A phenylalanine on one of the target's helices is the lone aromatic residue in this binding site, which takes in both helices and β-strands. The target is a DUF370 domain-containing protein from Bacillaceae, possibly just one domain of it, and its partner is a 94-residue minibinder.

Target sequence: MYLHIGEDIIVKTDEVIAILDKNLLNSSPIMEEFLQERAEVTQNLAKSSIKSIIITNAIVYYSPLASATLKRRSLQRTILINE

Starting binder: QNDRKAYFEAMELLKDEGNRRVLRVSATINPKNLNVASTVIVDLRRSEDGKSHTVTIESEDGRKVSTTIPGKDDVMVAAKALANGKLIKKLLSQ

The two are predicted to dock like this:
């Protein structure tokens, strides 16, 4: 299962750990530290404004797509937690 | 195969005391009958060697689960805990 995250980039949904809203970019020192430490493994897909951040185990993506958009796309095919 | 993952809509740092950080996180847990994000408290306690965290997740109604997750980075550990389907199922089934 794949999720389109902007530009021609897709990711496997099982590689995605978290999708963060843009408001978290400068929300606190803990978030700033996290993003700074991963600057060399970050891929910015936004040409103008970043609207979401996608965290995988290997790469952090900055996406021009809103976090709510990505959530809606992903949840349409997400298996519910019921184990 | 499990497609569960955490969808963070908001994150607020409530406490930052050296080896302990407490976050309020609005995340989506999507049971079939709910379209509303759940708000939880994520209490991150870093181990003495800094290589793992004890993570406690508390729901709004006071239910709690805890686990230990390897990792140095607080945000990554919090994301992994909220993406852990077995842990979240344990929280919700209480």
């Amino acid at each position: 299962m794949y999720l389109h995250i902007g530009e021609d980039i897709i990711v496997k949904t099982d590689e995605v750990i978290a999708i963060l809203d843009k408001n978290l970019l400068n929300s606190s020192p803990i978030m700033e530290e996290f993003l700074q430490e991963r600057a060399e493994v970050t891929q910015n897909l936004a040409k103008s404004s970043i609207k979401s951040i996608i965290i995988t185990n290997a790469i952090v993506y900055y996406s021009p797509l809103a976090s709510a958009t990505l959530k809606r796309r992903s949840l349409q095919r997400t298996i519910l937690i019921n184990e | 195969q499990n497609d569960r993952k955490a969808y963070f809509e908001a994150m607020e740092l409530l406490k930052d005391e050296g080896n302990r950080r407490v976050l309020r996180v609005s995340a989506t847990i999507n049971p079939k009958n709910l379209n509303v994000a759940s708000t939880v408290i994520v209490d991150l306690r870093r181990s003495e060697d800094g290589k793992s965290h004890t993570v406690t997740i508390e729901s709004e109604d006071g239910r709690k689960v805890s686990t230990t997750i390897p990792g140095k980075d607080d945000v990554m550990v919090a994301a992994k805990a909220l993406a852990n389907g077995k842990l979240i199922k344990k929280l919700l089934s209480q």

Every structure and every shift in binding here is computed, not measured.

That phenylalanine is target Phe34, and the binder's first helix lies against it. The binder's first strand pairs with the target strand carrying Ile19 and Asp21. Each trial alters the current lead, initially the starting binder, and is compared with it.

Can you tell whether p.Arg21Thr improves or worsens binding to the target?

Prediction: It worsens it. Arg21, on the binder's second strand, rests against target Ile30 and forms a salt bridge with target Glu33. Threonine is short and uncharged, so it probably does neither, though the variant cannot be placed reliably.

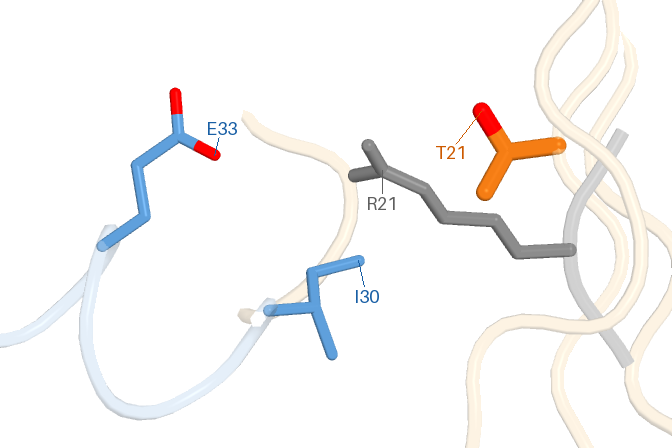
The p.Arg21Thr site, with the old side chain gray, the new one orange, and target Ile30 and Glu33 blue. In every panel, a dashed line is a polar contact in that particular model; only those that persist from model to model count as bonds in the text.

Is this binder improved by p.Lys89Val?

Prediction: It appears not; binding worsens greatly. Lys89, in the binder's second helix, touches target Glu83. Valine loses reach and positive charge and suits helices less well, but the resulting complex is too uncertain to explain so large a drop.

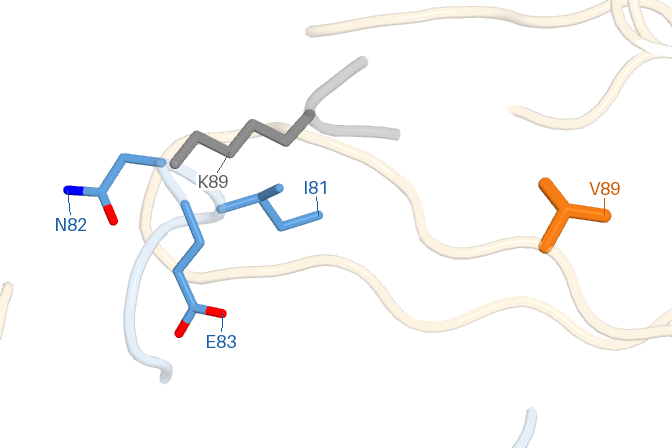
The p.Lys89Val variant laid onto the earlier pose, beside target Ile81, Asn82 and Glu83.

Suppose p.Tyr7Leu + p.Val75Glu were introduced. What would happen to binding?

Prediction: It would probably weaken sharply. Binder Tyr7, on the first strand, lies against target Ile19 and Lys71 and hydrogen-bonds to Ser74. Binder Val75, in the first helix, nestles among target Ile30, Met31 and Phe34. No dependable arrangement emerges for the variant. Burying a charge in that oily patch is a plausible cause, but neither substitution is tested alone.

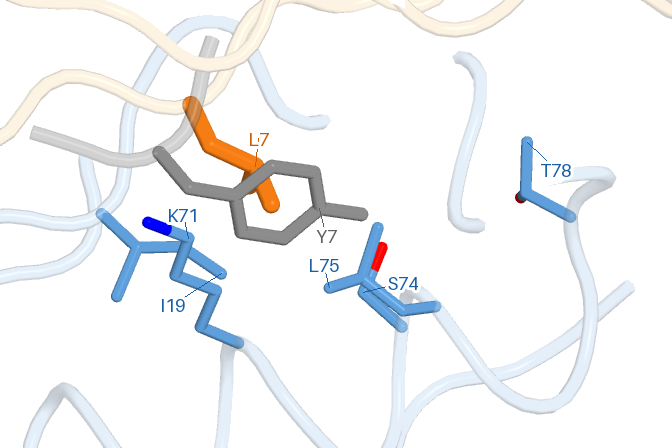
The p.Tyr7Leu site with target Ile19, Lys71 and Ser74.

Does p.Arg4Pro + p.Tyr7Val improve or worsen binding?

Prediction: Neither; it looks neutral. Binder loop position 4 has no lasting target contact as arginine or proline. Val7 still meets target Ile19 and Lys71 but gives up the hydrogen bond to Ser74, suggesting that this bond contributes little.

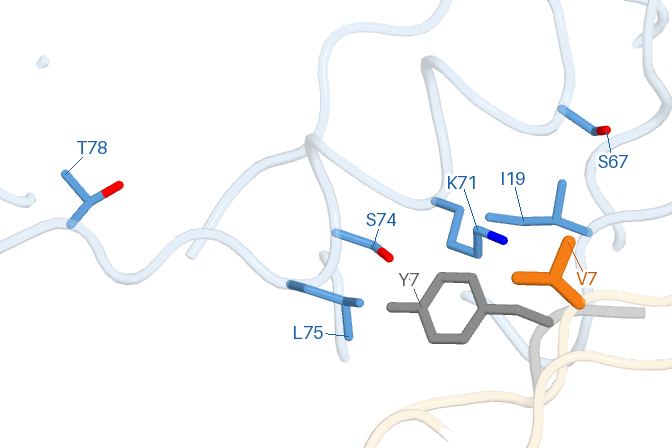
The p.Tyr7Val site with target Ile19, Lys71 and Ser74.

Is the binder improved by p.Lys32Gln?

Prediction: It appears not; little changes. Neither side chain at this binder loop position engages the target steadily, so removing the charge presumably costs the interface little.

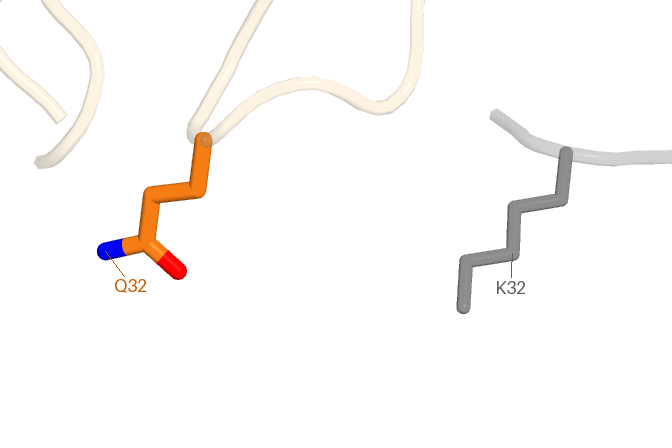
The p.Lys32Gln site, with the old binder laid onto the new pose and no target residue close enough to draw.

Suppose the binder carried p.Tyr7His. How would binding respond?

Prediction: Probably with little change at all. Histidine preserves the contacts with target Ile19 and Lys71 and the hydrogen bond to Ser74. Its smaller ring seems an adequate stand-in for tyrosine's.

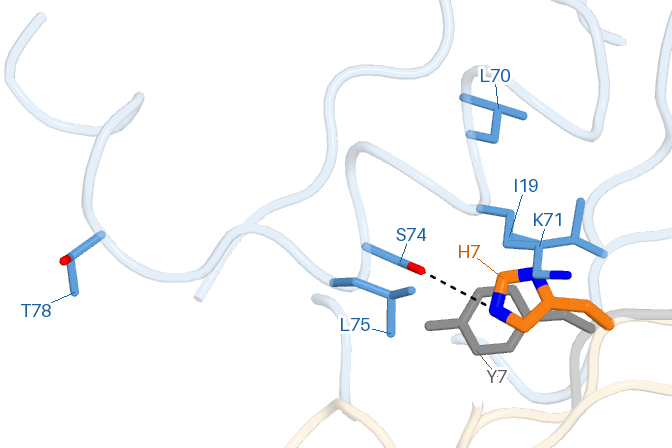
The p.Tyr7His site with target Ile19, Lys71 and Ser74.

Can you tell whether p.Tyr7Phe helps or harms binding?

Prediction: Neither; it looks neutral. The ring stays against target Ile19 and Lys71, while the bond to Ser74 goes with the hydroxyl and again seems dispensable. Elsewhere, binder Asp74 comes near the similarly charged target Glu33.

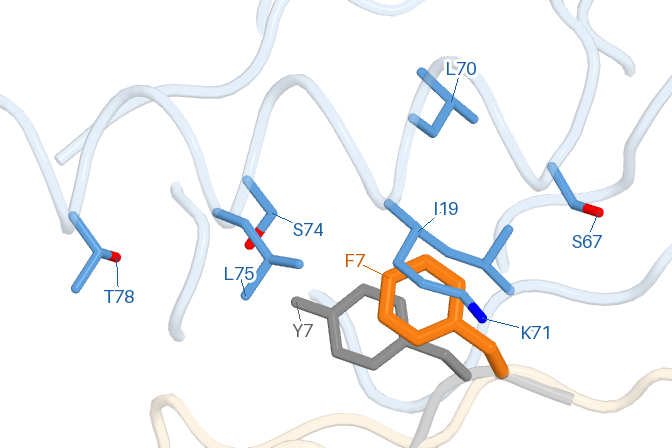
The p.Tyr7Phe site with target Ile19, Lys71 and Ser74.

Does p.Lys32Tyr make this a better binder?

Prediction: It appears not; binding stays about level. Tyrosine finds no stable partner on the target, just as lysine and glutamine find none. This loop position seems too distant to matter.

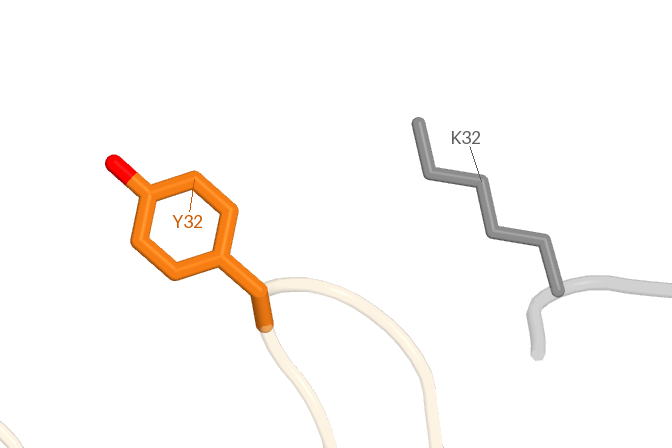
The p.Lys32Tyr site, with the old binder laid onto the new pose and no target residue within drawing range.

What would happen to binding if p.Met76Ala were introduced?

Prediction: It would probably weaken. Met76 reaches from the binder's first helix to target Ile17, Phe34 and Ile55. The variant's placement is uncertain, but alanine's single methyl group would likely leave this hydrophobic pocket underfilled.

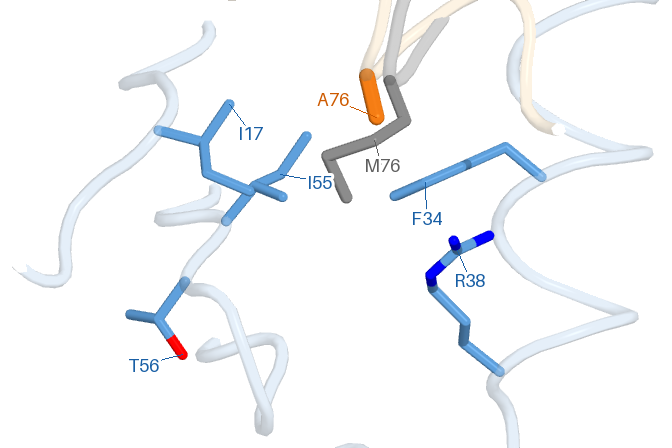
The p.Met76Ala site with target Ile17, Phe34 and Ile55.

Does p.Arg4Leu + p.Leu92Ala strengthen or weaken binding?

Prediction: Neither; it looks neutral. Unlike the arginine, binder Leu4 settles against target Val16 and Ser74, and binder Pro31 picks up target Leu75. Position 92, in the binder's second helix, has no steady contact before or after. Added contacts need not bring a predicted gain.

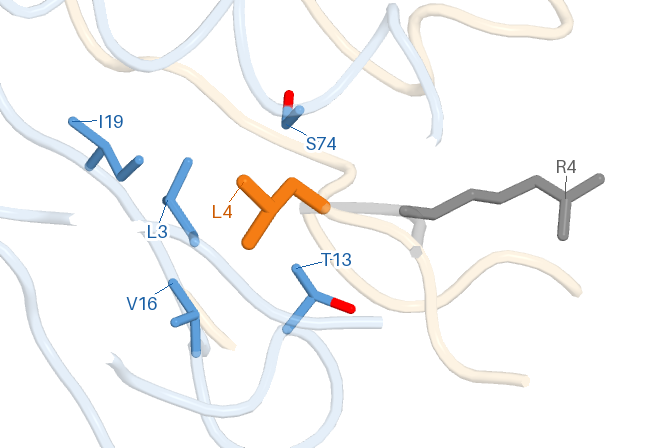
The p.Arg4Leu site near target Val16 and Ser74, with the old binder laid onto the new pose.

Is the binder improved by p.Gln1Tyr + p.Arg21Trp?

Prediction: It appears not; binding worsens. Binder Gln1 has no consistent contact to lose, whereas Arg21 meets target Ile30 and Glu33. Tryptophan, like threonine, cannot form the salt bridge. That makes position 21 the likelier cause, although the substitutions come together and the variant's geometry is unresolved. The starting binder remains the current lead.

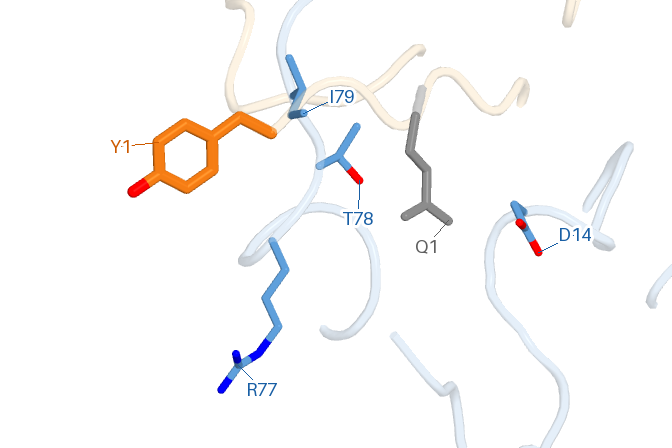
The p.Gln1Tyr site near target Asp14, Arg77, Thr78 and Ile79, with the variant laid onto the earlier pose.

Suppose p.Asn2Met were introduced. What would happen to binding?

Prediction: It would likely improve. Neither asparagine nor methionine at this binder loop position holds a steady target contact. Elsewhere, binder Ala6 gains contact with target Ala18, and binder Arg21 leaves target Ile30. These shifts do not clearly explain the gain. The variant becomes the current lead, carrying Met2 forward.

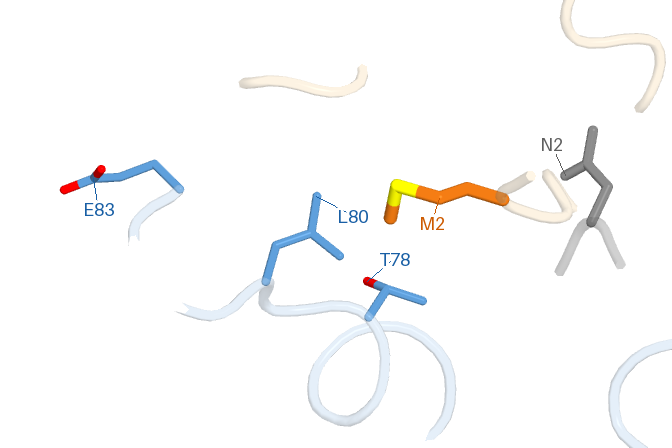
The p.Asn2Met site with target Thr78, Leu80 and Glu83.

Can you tell whether p.Tyr7Gln improves or worsens binding?

Prediction: It worsens it greatly. Tyrosine contacts target Ile19, Lys71 and Ser74, while the glutamine variant has no trustworthy placement. Since histidine, phenylalanine and valine are tolerated in the starting binder, this spot may need a ring or a compact nonpolar group. Flexible, polar glutamine offers neither.

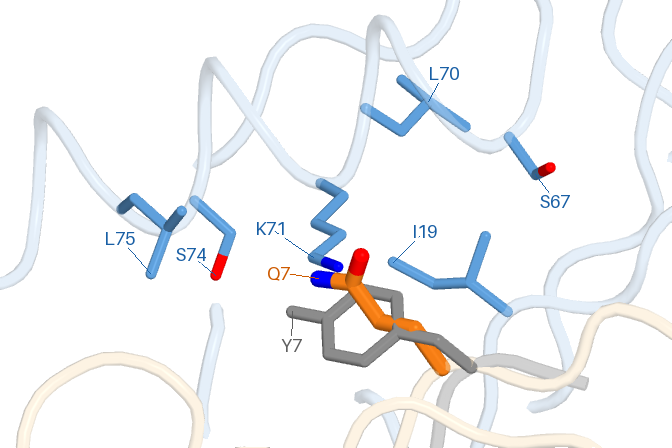
The p.Tyr7Gln site with target Ile19, Lys71 and Ser74.

Is the current lead improved by p.Ala6Leu?

Prediction: It appears not; binding is far weaker. Ala6, on the binder's first strand, touches target Ala18 and makes backbone hydrogen bonds with Ile17 and Ile19. Leucine keeps only the bond to Ile19. Binder Phe8 also loses target Leu24, and binder Leu34 loses target Lys71 and Leu75, although binder Met11 gains target Ile30. The larger side chain probably wedges the paired strands apart.

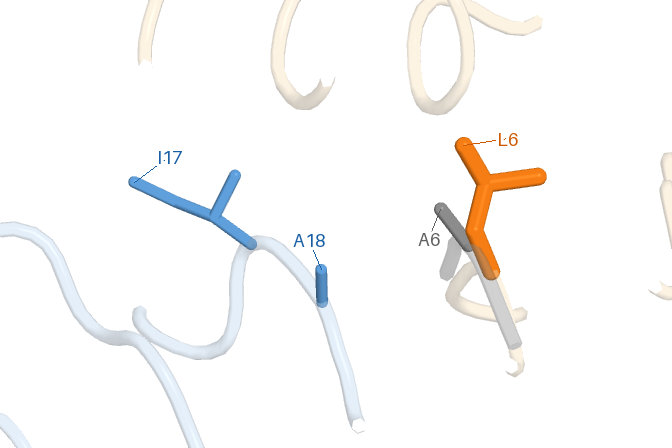
The p.Ala6Leu site with target Ile17 and Ala18.

Suppose the current lead carried p.Lys5Ile. How would binding respond?

Prediction: It would likely improve greatly. Lys5, in the loop just before the binder's first strand, touches target Thr13 and Val16 and hydrogen-bonds to the Thr13 backbone. Isoleucine instead covers target Val16, Ala18 and Ile19, a nonpolar surface that plausibly prefers a branched hydrocarbon to a charged chain. Binder Met11 and Arg21 both gain contact with target Ile30, while binder Asp74 approaches the like charge of target Glu33. This variant, with Met2 and Ile5, becomes the current lead.

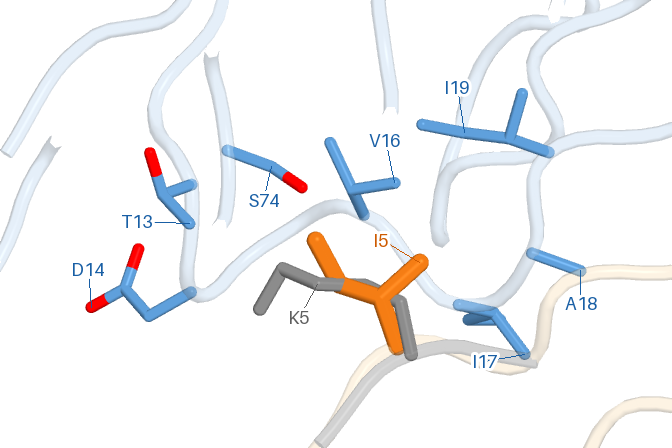
The p.Lys5Ile site with target Thr13, Val16, Ala18 and Ile19.

Does p.Phe8Ile + p.Ala79Leu improve or worsen binding?

Prediction: It improves it. On the binder's first strand, Ile8 keeps the backbone bonds to target Ile19 and Asp21 and the contacts with Leu20 and Leu24, but relinquishes Ala18. In the binder's first helix, Ala79 only grazes target Ile17 and Ala18, whereas Leu79 presses against Ala18, Phe34 and Ile55. Leucine may fill space that the smaller residue at position 8 frees, but neither substitution can be credited alone.

Nearby, binder Met11 trades target Leu24 for a backbone hydrogen bond to Ser28, binder Met76 regains target Ile17, and binder Lys80 hydrogen-bonds to target Asn57. Binder Leu23 loses target Ile30, and binder Asp74 moves away from target Glu33. Both substitutions join the current lead.

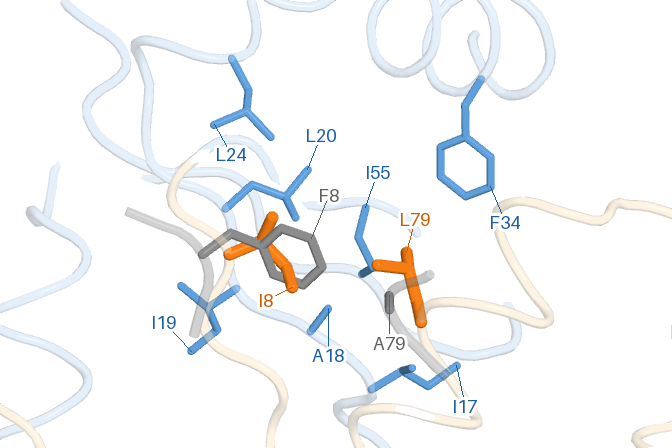
The p.Phe8Ile + p.Ala79Leu sites with target Ala18, Leu20, Leu24, Phe34 and Ile55.

Is this version of the binder improved by p.Tyr7Phe?

Prediction: It appears not; little changes. Binder Tyr7 now touches target Ile19 and Lys71 without bonding to Ser74, so its hydroxyl presumably adds little. Phenylalanine keeps both contacts and adds target Leu70, and the current lead stays as it is.

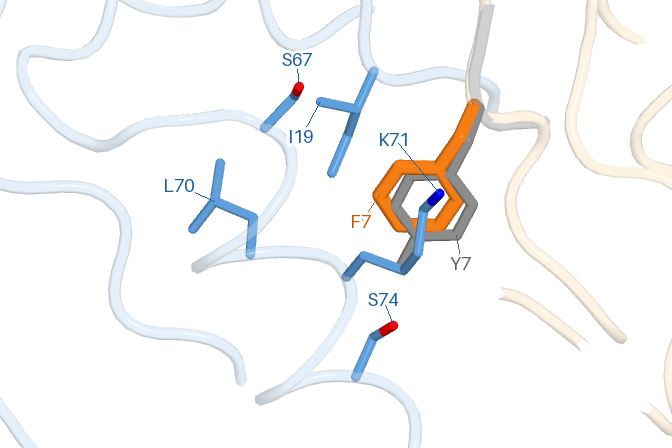
The p.Tyr7Phe site with target Ile19, Leu70 and Lys71.

The best design in the series carries p.Asn2Met + p.Lys5Ile + p.Phe8Ile + p.Ala79Leu. It is predicted to bind far better than the starting binder, and its interface is modelled with confidence.

Final sequence: QMDRIAYIEAMELLKDEGNRRVLRVSATINPKNLNVASTVIVDLRRSEDGKSHTVTIESEDGRKVSTTIPGKDDVMVALKALANGKLIKKLLSQ

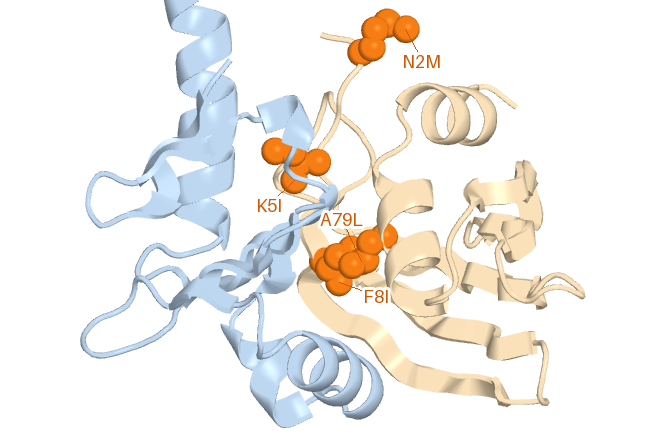
The whole final complex, with the target pale blue, the binder pale orange, and side chains that differ from the start as orange spheres.

The predictions favor a binder that pairs its backbone with target Ile17, Ile19 and Asp21 and surrounds that pairing with well-fitted nonpolar side chains. Along the binder, that means a branched hydrophobic residue at position 5, a small one at 6, and a ring or compact nonpolar group at 7. Isoleucine at 8 is favored together with leucine at 79, which joins binder Val75 and Met76 around target Phe34. Binder Met2, Arg21 and Lys89 are also preferred to the alternatives tried, although only Arg21 contacts the target in the final model.

The predictions argue against bulk at binder position 6, glutamine at 7, shortening Met76 to alanine and, less certainly, a charge at 75. The substitutions tried at binder positions 4, 32 and 92 make little computed difference.